Engineer: The target is a DUF1364 domain-containing protein from Acinetobacter: MSKAERISEHLRQFAKHQPCTLRLPGVCSDDAQHETTVMCHLSIGMRGVGMKVNDLFSIHACHTCHDALDRRRGDIEIDEGDVLKALCRTLELRMRAGLIQVKGMPQ

The starting binder is an antibody Fv: VH: EVKLEESGGGLVQPGGSMKLSCAASGFLFIVVYMDWVRQSPEKGLEWVAEIKLKINNYATNYAESVKGRFTISRDDSRSVVYLQMNNLKPEDTGIYYCTGHKYEYWGQGTTLTVSS VL: DIVLTQSPASLAVSLGQRATISCRASESLYSSRVNYLNWFQQKAGQPPKFLIYAASLLVSGVPARFSGSGSGTDFSLIIHPVEEDDTAVYFCQQKLRYPWTFGGGTKLEIK

Backbone model:
Amino acid sequence: MSKAERISEHLRQFAKHQPCTLRLPGVCSDDAQHETTVMCHLSIGMRGVGMKVNDLFSIHACHTCHDALDRRRGDIEIDEGDVLKALCRTLELRMRAGLIQVKGMPQ
Amino acid sequence: EVKLEESGGGLVQPGGSMKLSCAASGFLFIVVYMDWVRQSPEKGLEWVAEIKLKINNYATNYAESVKGRFTISRDDSRSVVYLQMNNLKPEDTGIYYCTGHKYEYWGQGTTLTVSS
Amino acid sequence: DIVLTQSPASLAVSLGQRATISCRASESLYSSRVNYLNWFQQKAGQPPKFLIYAASLLVSGVPARFSGSGSGTDFSLIIHPVEEDDTAVYFCQQKLRYPWTFGGGTKLEIK
Repeated sequence: MSKAERISEHLRQFAKHQPCTLRLPGVCSDDAQHETTVMCHLSIGMRGVGMKVNDLFSIHACHTCHDALDRRRGDIEIDEGDVLKALCRTLELRMRAGLIQVKGMPQ
Repeated sequence: EVKLEESGGGLVQPGGSMKLSCAASGFLFIVVYMDWVRQSPEKGLEWVAEIKLKINNYATNYAESVKGRFTISRDDSRSVVYLQMNNLKPEDTGIYYCTGHKYEYWGQGTTLTVSS
Repeated sequence: DIVLTQSPASLAVSLGQRATISCRASESLYSSRVNYLNWFQQKAGQPPKFLIYAASLLVSGVPARFSGSGSGTDFSLIIHPVEEDDTAVYFCQQKLRYPWTFGGGTKLEIK
């Protein structure tokens, strides 16, 4: 298993224990136990870089929020502000859990 | 390869104490919840205890039948989860499974027998 | 505590046919758009194996011939087509609220 595949696996493992960070109004089915939360990749393209770290451009989504994001064509409208908030929340969770570190900072 | 290996089971008299251990490998232990689940012919499968992550202040939950007598704990540096069991009763007899990652990972179990 | 009642206690099904195992909850398991019902398989001498969560979502790596259905208080595990390796005891579990409780199990035997 490559280093990138191991990191991706760790991010997926972590997500299953965490709250939905997308929290789409009228769609979100998240609960106190976070039973359906998974890592959900953002479909927003990143340019100019060999993006072998696409897993970092991801959020935590319960199954109803994940399905809504994947479709984007139904009667569910996706607010870019909700996606931005989800990314920020997900980054914060990953940093607190030690999955993301700033070089030179104490652990 | 994910492995969970329980140890510490055996024969104990009612009122006695026992500590179970579960050694984990093959996954990032510090980001997954860990549970104990037991099984007996009389009661079937019973959830016993859960311990969450450091970011959850290691919050724990217990089945009512063991609350106050059992303590789940984890050592993240050694990737081990424990179950301290005090004031054991015959109804605590069974196979004790260590399980994690919301039941995706299971050990083979260790047998506890509480008998006078 | 939420009580789960499984039926039948045992069944025998011919190879390649359909097996249906039922789980009834003492109260609704539906909340926040999720049915909090899991299914497990346990072969003799082995720990349980996780199959289905949220009533109908397959755990990664579980074959598509396993499926779950139902809502509220009535749930089913469906195995179609049944294979010889499916001989096991099957358990349901609720995750709506503590304590997480299990059904009594259903033995499946392949004729």

Where do they meet?

Analyst: Every structure and binding outcome here is a computer prediction, with nothing measured. Numbering is sequential along each chain. The heavy chain covers a target helix bearing H10, Q13, F14, K16 and H17, and the neighbouring patch from R96 to L99. The light chain lies mainly along the target loop from G26 to T36.

Engineer: The first round is heavy-chain V31F+I55F. V31 touches target F14, H17 and L99, and I55 sits against target F14 and R96. What happens?

Analyst: The model makes this design far less likely to bind, so the start remains the parent sequence. No reliable complex emerges. The rings may be too bulky for this patch, though neither can be blamed individually.

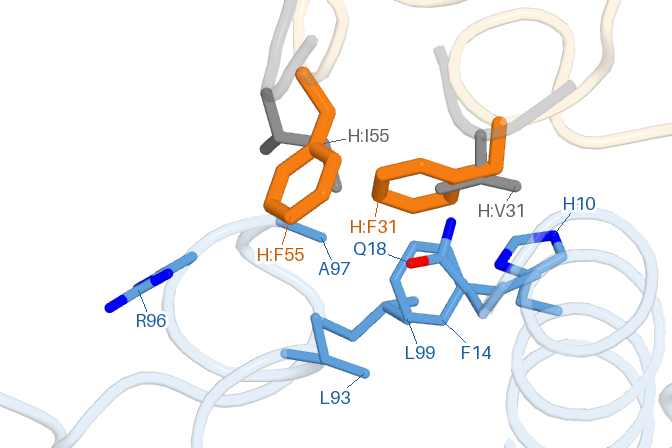
Heavy-chain V31F+I55F near target F14, R96 and L99, with old side chains gray, new ones orange and target residues blue. Each close-up shows one of several predicted models, with close polar atoms joined by dashes; the description keeps to bonds found in a majority of the models.

Engineer: What about heavy-chain V32L+Y33D? Both old residues touch target H17, and Y33 also hydrogen-bonds with it.

Analyst: Binding is predicted to be much less likely, and the pair is dropped. The antibody has no dependable placement to inspect. Burying an aspartate's charge could be costly, or the leucine could crowd the loop.

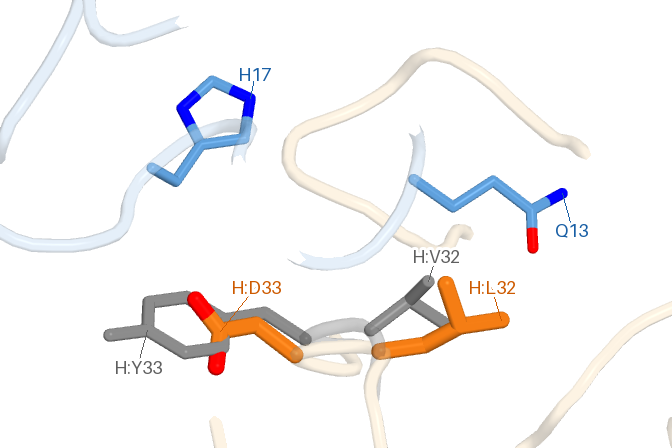
Heavy-chain V32L+Y33D beside target Q13 and H17.

Engineer: Next is light-chain S32N+Y36M. S32 only grazes target S29 and D30. Y36 rests on target D31 and E35 and hydrogen-bonds to D31.

Analyst: This one is more likely to bind, by the model, and becomes the parent sequence. N32 lies against target S29 and hydrogen-bonds to the D30 backbone. M36 keeps the tyrosine's packing without its hydrogen bond, and some heavy-chain contacts with target H17 fade. The asparagine's longer polar reach plausibly helps, but this round cannot divide the credit.

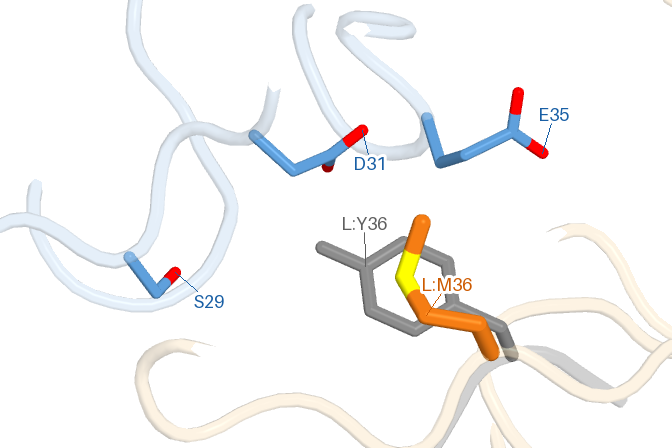
Light-chain Y36M with target S29, D31 and E35.

Engineer: And light-chain N32S+R33H? N32 holds target S29 and D30, while R33 covers target G26 and V27 and bonds to the backbone of G26 and C28.

Analyst: The predicted chance of binding falls, so neither is kept. Serine touches target D31 and histidine touches target S29, but the backbone hydrogen bonds from both positions disappear. Either loss could be responsible on this evidence.

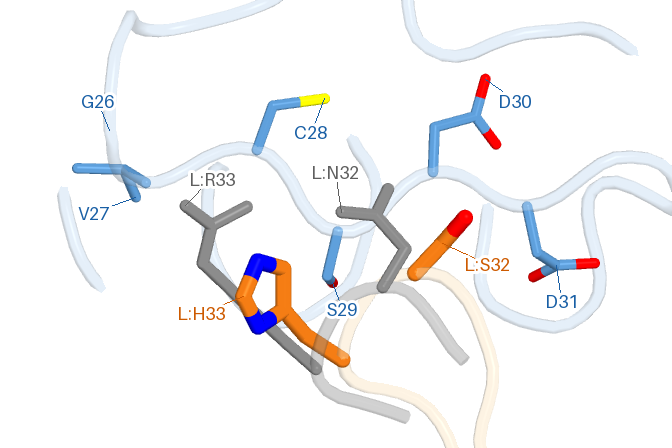
Light-chain N32S+R33H along the target loop from G26 to D31.

Engineer: This round is heavy-chain K102R+E104G. K102 touches target H17, bonds to the Q33 backbone and pairs with E35. E104 forms a salt bridge with target K16.

Analyst: The model finds binding about equally likely, and the parent sequence stands. Glycine gives up its predecessor's salt bridge. Arginine bonds to the backbone of target H34, E35 and T37, but brings its positive charge close to target K16. The gains and costs may cancel.

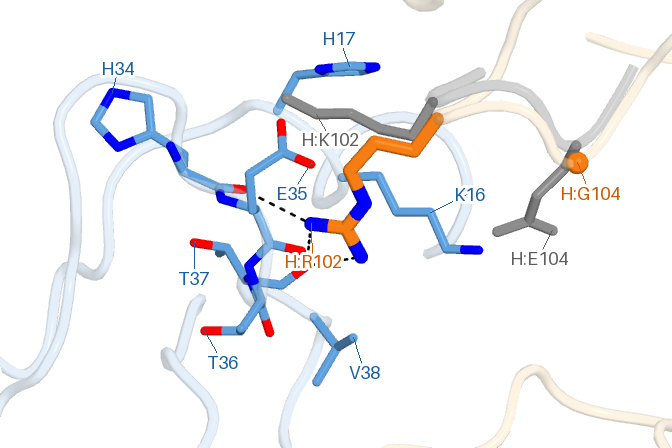
Heavy-chain K102R+E104G among target K16, H34, E35 and T37.

Engineer: How does heavy-chain I55V + light-chain Y98F fare? I55 nestles against target F14, R96 and A97, and Y98 leans on target Q33.

Analyst: It comes out less likely to bind in the prediction and is set aside. Valine reaches only target R96, and phenylalanine makes no lasting contact. Shortening the isoleucine probably uncovers useful hydrophobic surface, although the light-chain replacement may contribute.

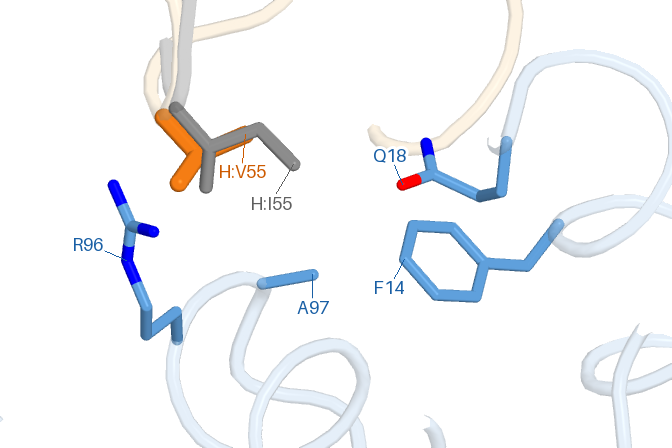
Heavy-chain I55V facing target F14, R96 and A97.

Engineer: Then light-chain N32G+Y98H, replacing the asparagine on target S29 and D30 and the tyrosine on target Q33?

Analyst: Binding becomes less likely, by the model, and the parent sequence is unchanged. Glycine merely brushes the target loop, histidine has no stable partner, and light-chain R33 slips off target V27. Glycine has no side chain to hydrogen-bond with and may also loosen its own loop.

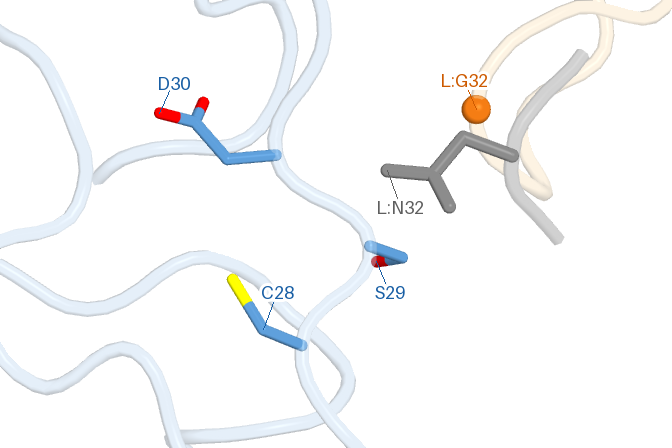
Light-chain N32G next to target C28, S29 and D30.

Engineer: What does heavy-chain I55L do alone, where isoleucine meets target F14, R96 and A97?

Analyst: The modelled likelihood of binding hardly moves, so isoleucine stays. Leucine still covers target F14 and A97, and its backbone hydrogen-bonds to target R96. An aliphatic side chain of this size seems sufficient with either branching pattern.

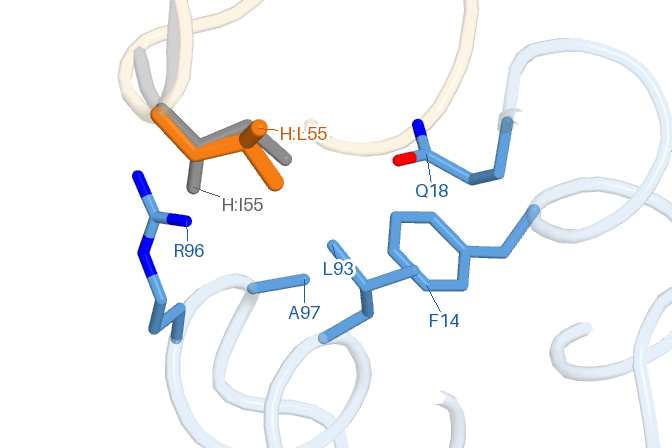
Heavy-chain I55L with target F14, R96 and A97.

Engineer: Now heavy-chain Y33P + light-chain L57M. Y33 packs and hydrogen-bonds with target H17, and L57 touches target H63.

Analyst: That design is predicted to be about as likely to bind as the parent sequence, which is retained. Both new residues keep the packing, but proline loses the hydrogen bonds. Heavy-chain K102 meanwhile trades its salt bridge for bonds to the backbone of target K16 and H34, which may compensate.

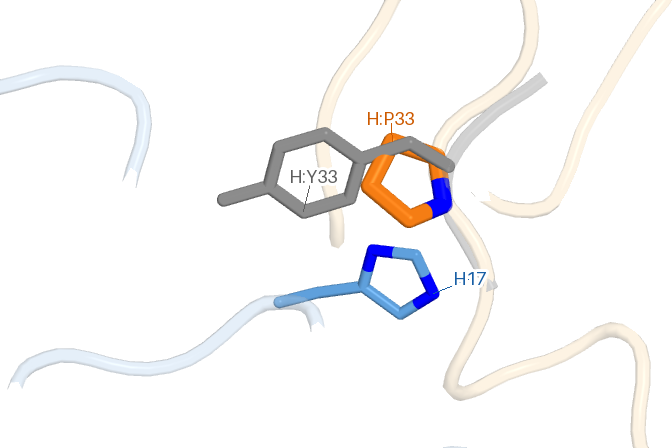
Heavy-chain Y33P beside target H17.

Engineer: And light-chain Y98H by itself, removing the tyrosine that rests on target Q33?

Analyst: The model sees no real change in the chance of binding, and tyrosine is kept. Histidine loses the contact, while light-chain M36 picks up target Q33. Since this replacement is neutral alone, the loss with light-chain N32G+Y98H points to the glycine.

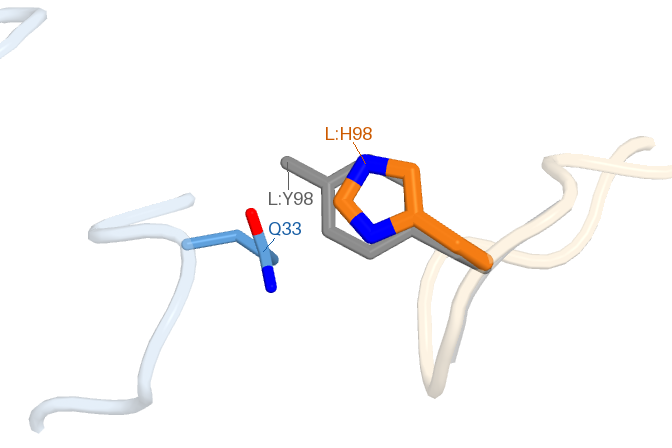
Light-chain Y98H near target Q33.

Engineer: The next round is light-chain L57K+K95R. L57 sits on target H63, and K95 forms a salt bridge with target E35.

Analyst: The pair is computed to be less likely to bind and is not adopted. Both contacts survive, so they do not explain the result. Elsewhere, heavy-chain Y33 loses its bond to the target H17 backbone while other hydrogen bonds appear, suggesting a small shift of the interface.

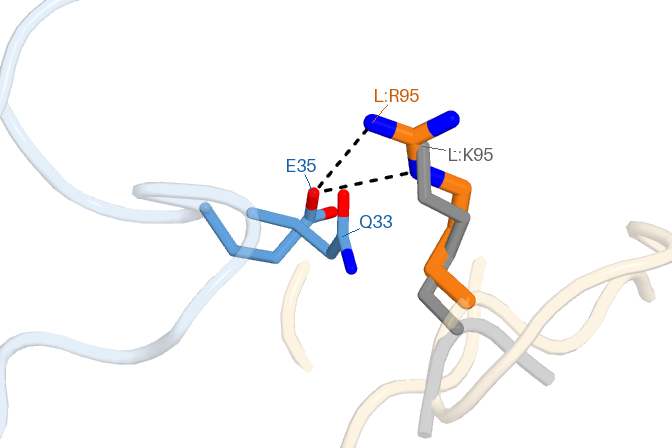
Light-chain K95R with target Q33 and E35.

Engineer: What of light-chain N32S+K95H? N32 bonds to the target D30 backbone, and K95 pairs with target E35.

Analyst: Here the model judges binding less likely, and the parent sequence carries on. Serine touches target D31 without the backbone bond. Histidine, usually uncharged, hydrogen-bonds to target E35 in place of the salt bridge. Both replacements plausibly weaken the hold on this loop.

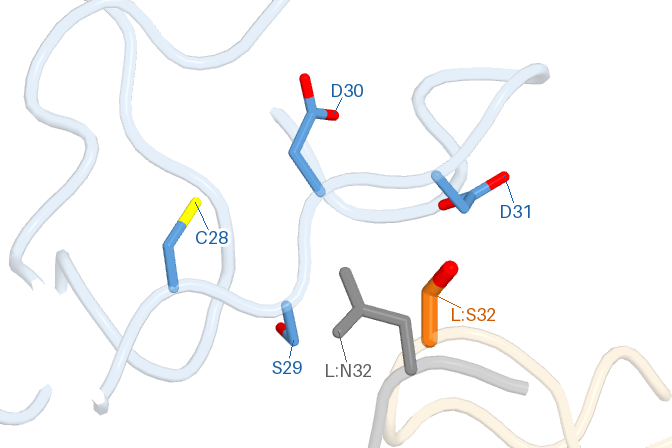
Light-chain N32S alongside target S29, D30 and D31.

Engineer: Next comes heavy-chain L28A+I30R. L28 touches target H10 and bonds through its backbone to target Q13. I30 scarcely reaches target A97.

Analyst: The prediction makes binding more likely, and both replacements enter the parent sequence. Alanine preserves the leucine's contacts, and arginine hydrogen-bonds to the backbone of target A97 and G98. Heavy-chain K102 also gains bonds to the backbone of target K16 and H34. Exposed carbonyls at a helix end suit a positive hydrogen-bond donor, so arginine is a plausible contributor, though its effect is not isolated.

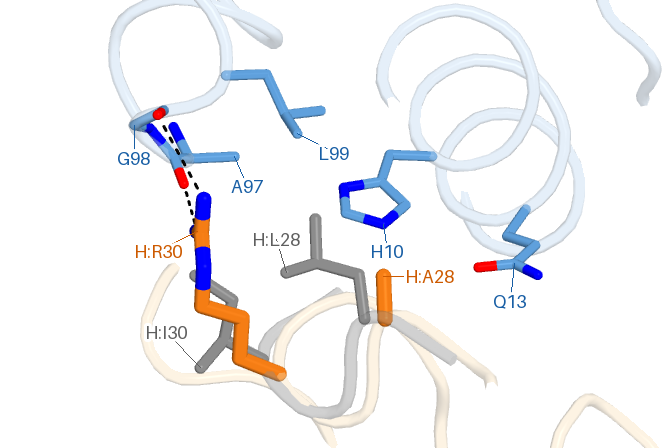
Heavy-chain L28A+I30R with target H10, Q13, A97 and G98.

Engineer: How about heavy-chain K102Y + light-chain N32V? K102 bonds to the backbone of target K16, Q33 and H34 and pairs with E35. N32 holds target S29 and D30.

Analyst: It is far less likely to bind, by the model, and is discarded. Tyrosine touches target H17 and hydrogen-bonds to E35, but the lysine's charge and backbone bonds are gone. Valine keeps only target S29, and heavy-chain Y33 loses its bonds to target H17. Stripping polar contacts from both chains probably accounts for the drop.

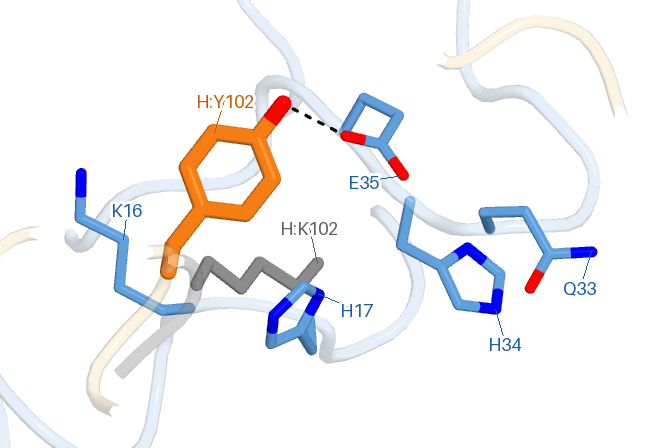
Heavy-chain K102Y amid target K16, H17, Q33, H34 and E35.

Engineer: And light-chain R33H alone? The arginine lies over target G26 and V27 and bonds to the backbone of G26 and C28.

Analyst: Predicted binding is about as likely as before, so arginine remains. Histidine only touches target S29, which suggests the arginine's bonds are dispensable. Although the parent sequence has changed since light-chain N32S+R33H, serine now looks the likelier cause of that loss.

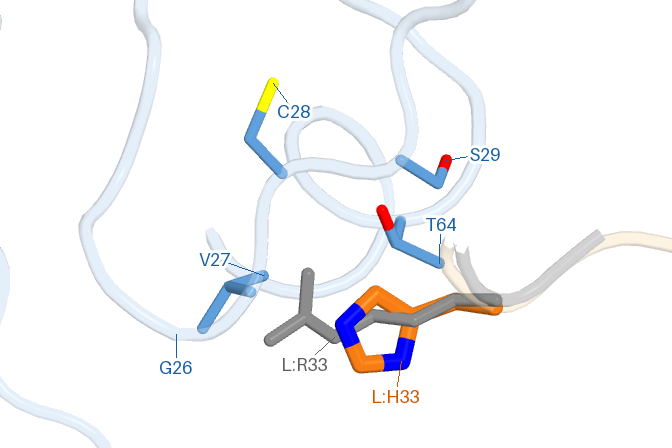
Light-chain R33H by target G26, V27, C28 and S29.

Engineer: This round has heavy-chain R30L + light-chain W100L. R30 bonds to the backbone of target A97 and G98, and W100 lies against target Q33.

Analyst: The computed likelihood of binding drops sharply, and neither is carried forward. Heavy-chain L30 just skims target A97, and light-chain L100 has no persistent contact. Leucine offers neither arginine's donors nor tryptophan's broad face, and either absence could matter. The tryptophan may also support the pairing of the antibody chains.

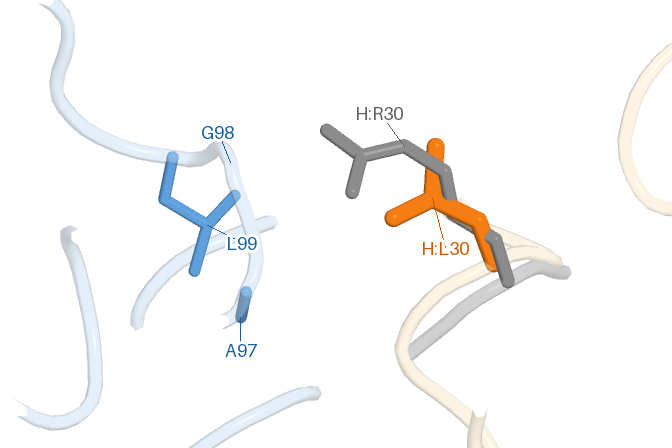
Heavy-chain R30L near target A97, G98 and L99.

Engineer: What follows from heavy-chain A28M + light-chain K95T? A28 contacts target H10 and Q13, and K95 has the salt bridge to target E35.

Analyst: The model rates it much less likely to bind, leaving the parent sequence in place. Methionine keeps the alanine's contacts and adds target L99, while threonine retains only a hydrogen bond to target E35. Losing the lysine's charge and packing is the more obvious explanation, but methionine is not cleared.

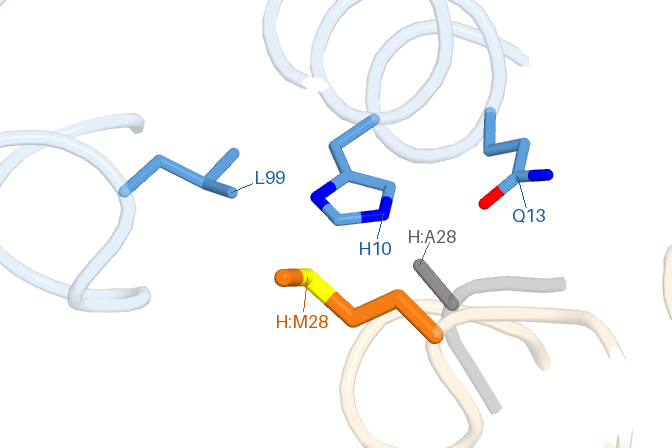
Heavy-chain A28M with target H10, Q13 and L99.

Engineer: And heavy-chain Y33W? The tyrosine rests on target H17, hydrogen-bonding through its own backbone and to the histidine's backbone.

Analyst: This replacement makes binding more likely, by the model, and it is kept. Tryptophan retains the packing on target H17 and the bond from its own backbone, and extends to target Q33 and H34. The bond to the target H17 backbone goes, as does the heavy-chain K102 salt bridge. The larger ring appears to outweigh those losses by spanning the target's helix and loop.

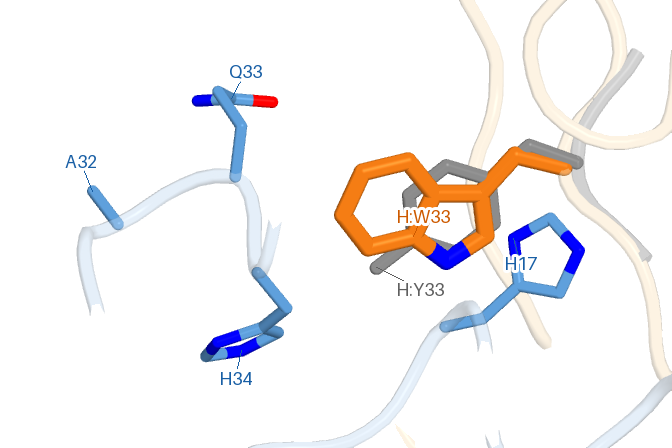
Heavy-chain Y33W among target H17, Q33 and H34.

Engineer: Which design comes out best overall?

Analyst: The one carrying heavy-chain L28A+I30R+Y33W and light-chain S32N+Y36M. By the model it is far more likely to bind than the start, and its interface is predicted with confidence. Its sequence is: VH: EVKLEESGGGLVQPGGSMKLSCAASGFAFRVVWMDWVRQSPEKGLEWVAEIKLKINNYATNYAESVKGRFTISRDDSRSVVYLQMNNLKPEDTGIYYCTGHKYEYWGQGTTLTVSS VL: DIVLTQSPASLAVSLGQRATISCRASESLYSNRVNMLNWFQQKAGQPPKFLIYAASLLVSGVPARFSGSGSGTDFSLIIHPVEEDDTAVYFCQQKLRYPWTFGGGTKLEIK

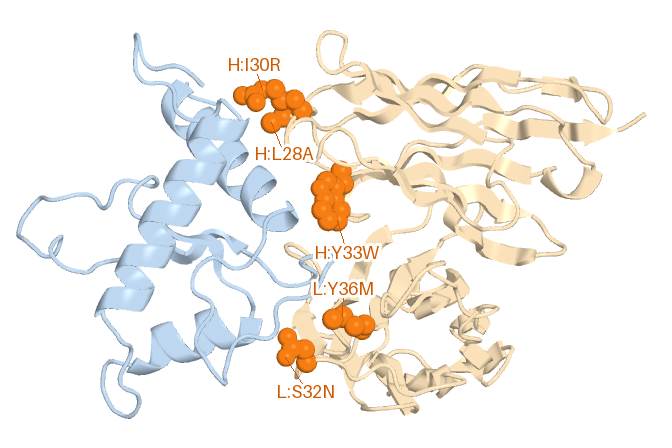
The whole final complex, with the target pale blue, the binder pale orange and side chains that differ from the start as orange spheres.

Engineer: So what does this target want from a binder?

Analyst: On the heavy chain, the predictions favor tryptophan at 33, spanning target H17, Q33 and H34, the only gain traced to a single replacement. They favor arginine at 30 for the backbone of target A97 and G98, together with alanine at 28. Position 55 suits isoleucine or leucine against target F14, and 102 suits a long, positive hydrogen-bond donor that reaches the target backbone.

On the light chain, they favor asparagine at 32 for the target D30 backbone, together with methionine at 36, and keeping lysine at 95 for target E35 and tryptophan at 100 for target Q33. Light-chain positions 33 and 98 each tolerate histidine.

The predictions argue against shrinking light-chain N32. With less certainty, because the replacements come in pairs, they also discourage changing light-chain K95 or W100 and, on the heavy chain, phenylalanines at 31 and 55, aspartate at 33, valine at 55 and tyrosine at 102. The favored binder covers the target's rings with well-fitting side chains and offers hydrogen bonds to its exposed backbone.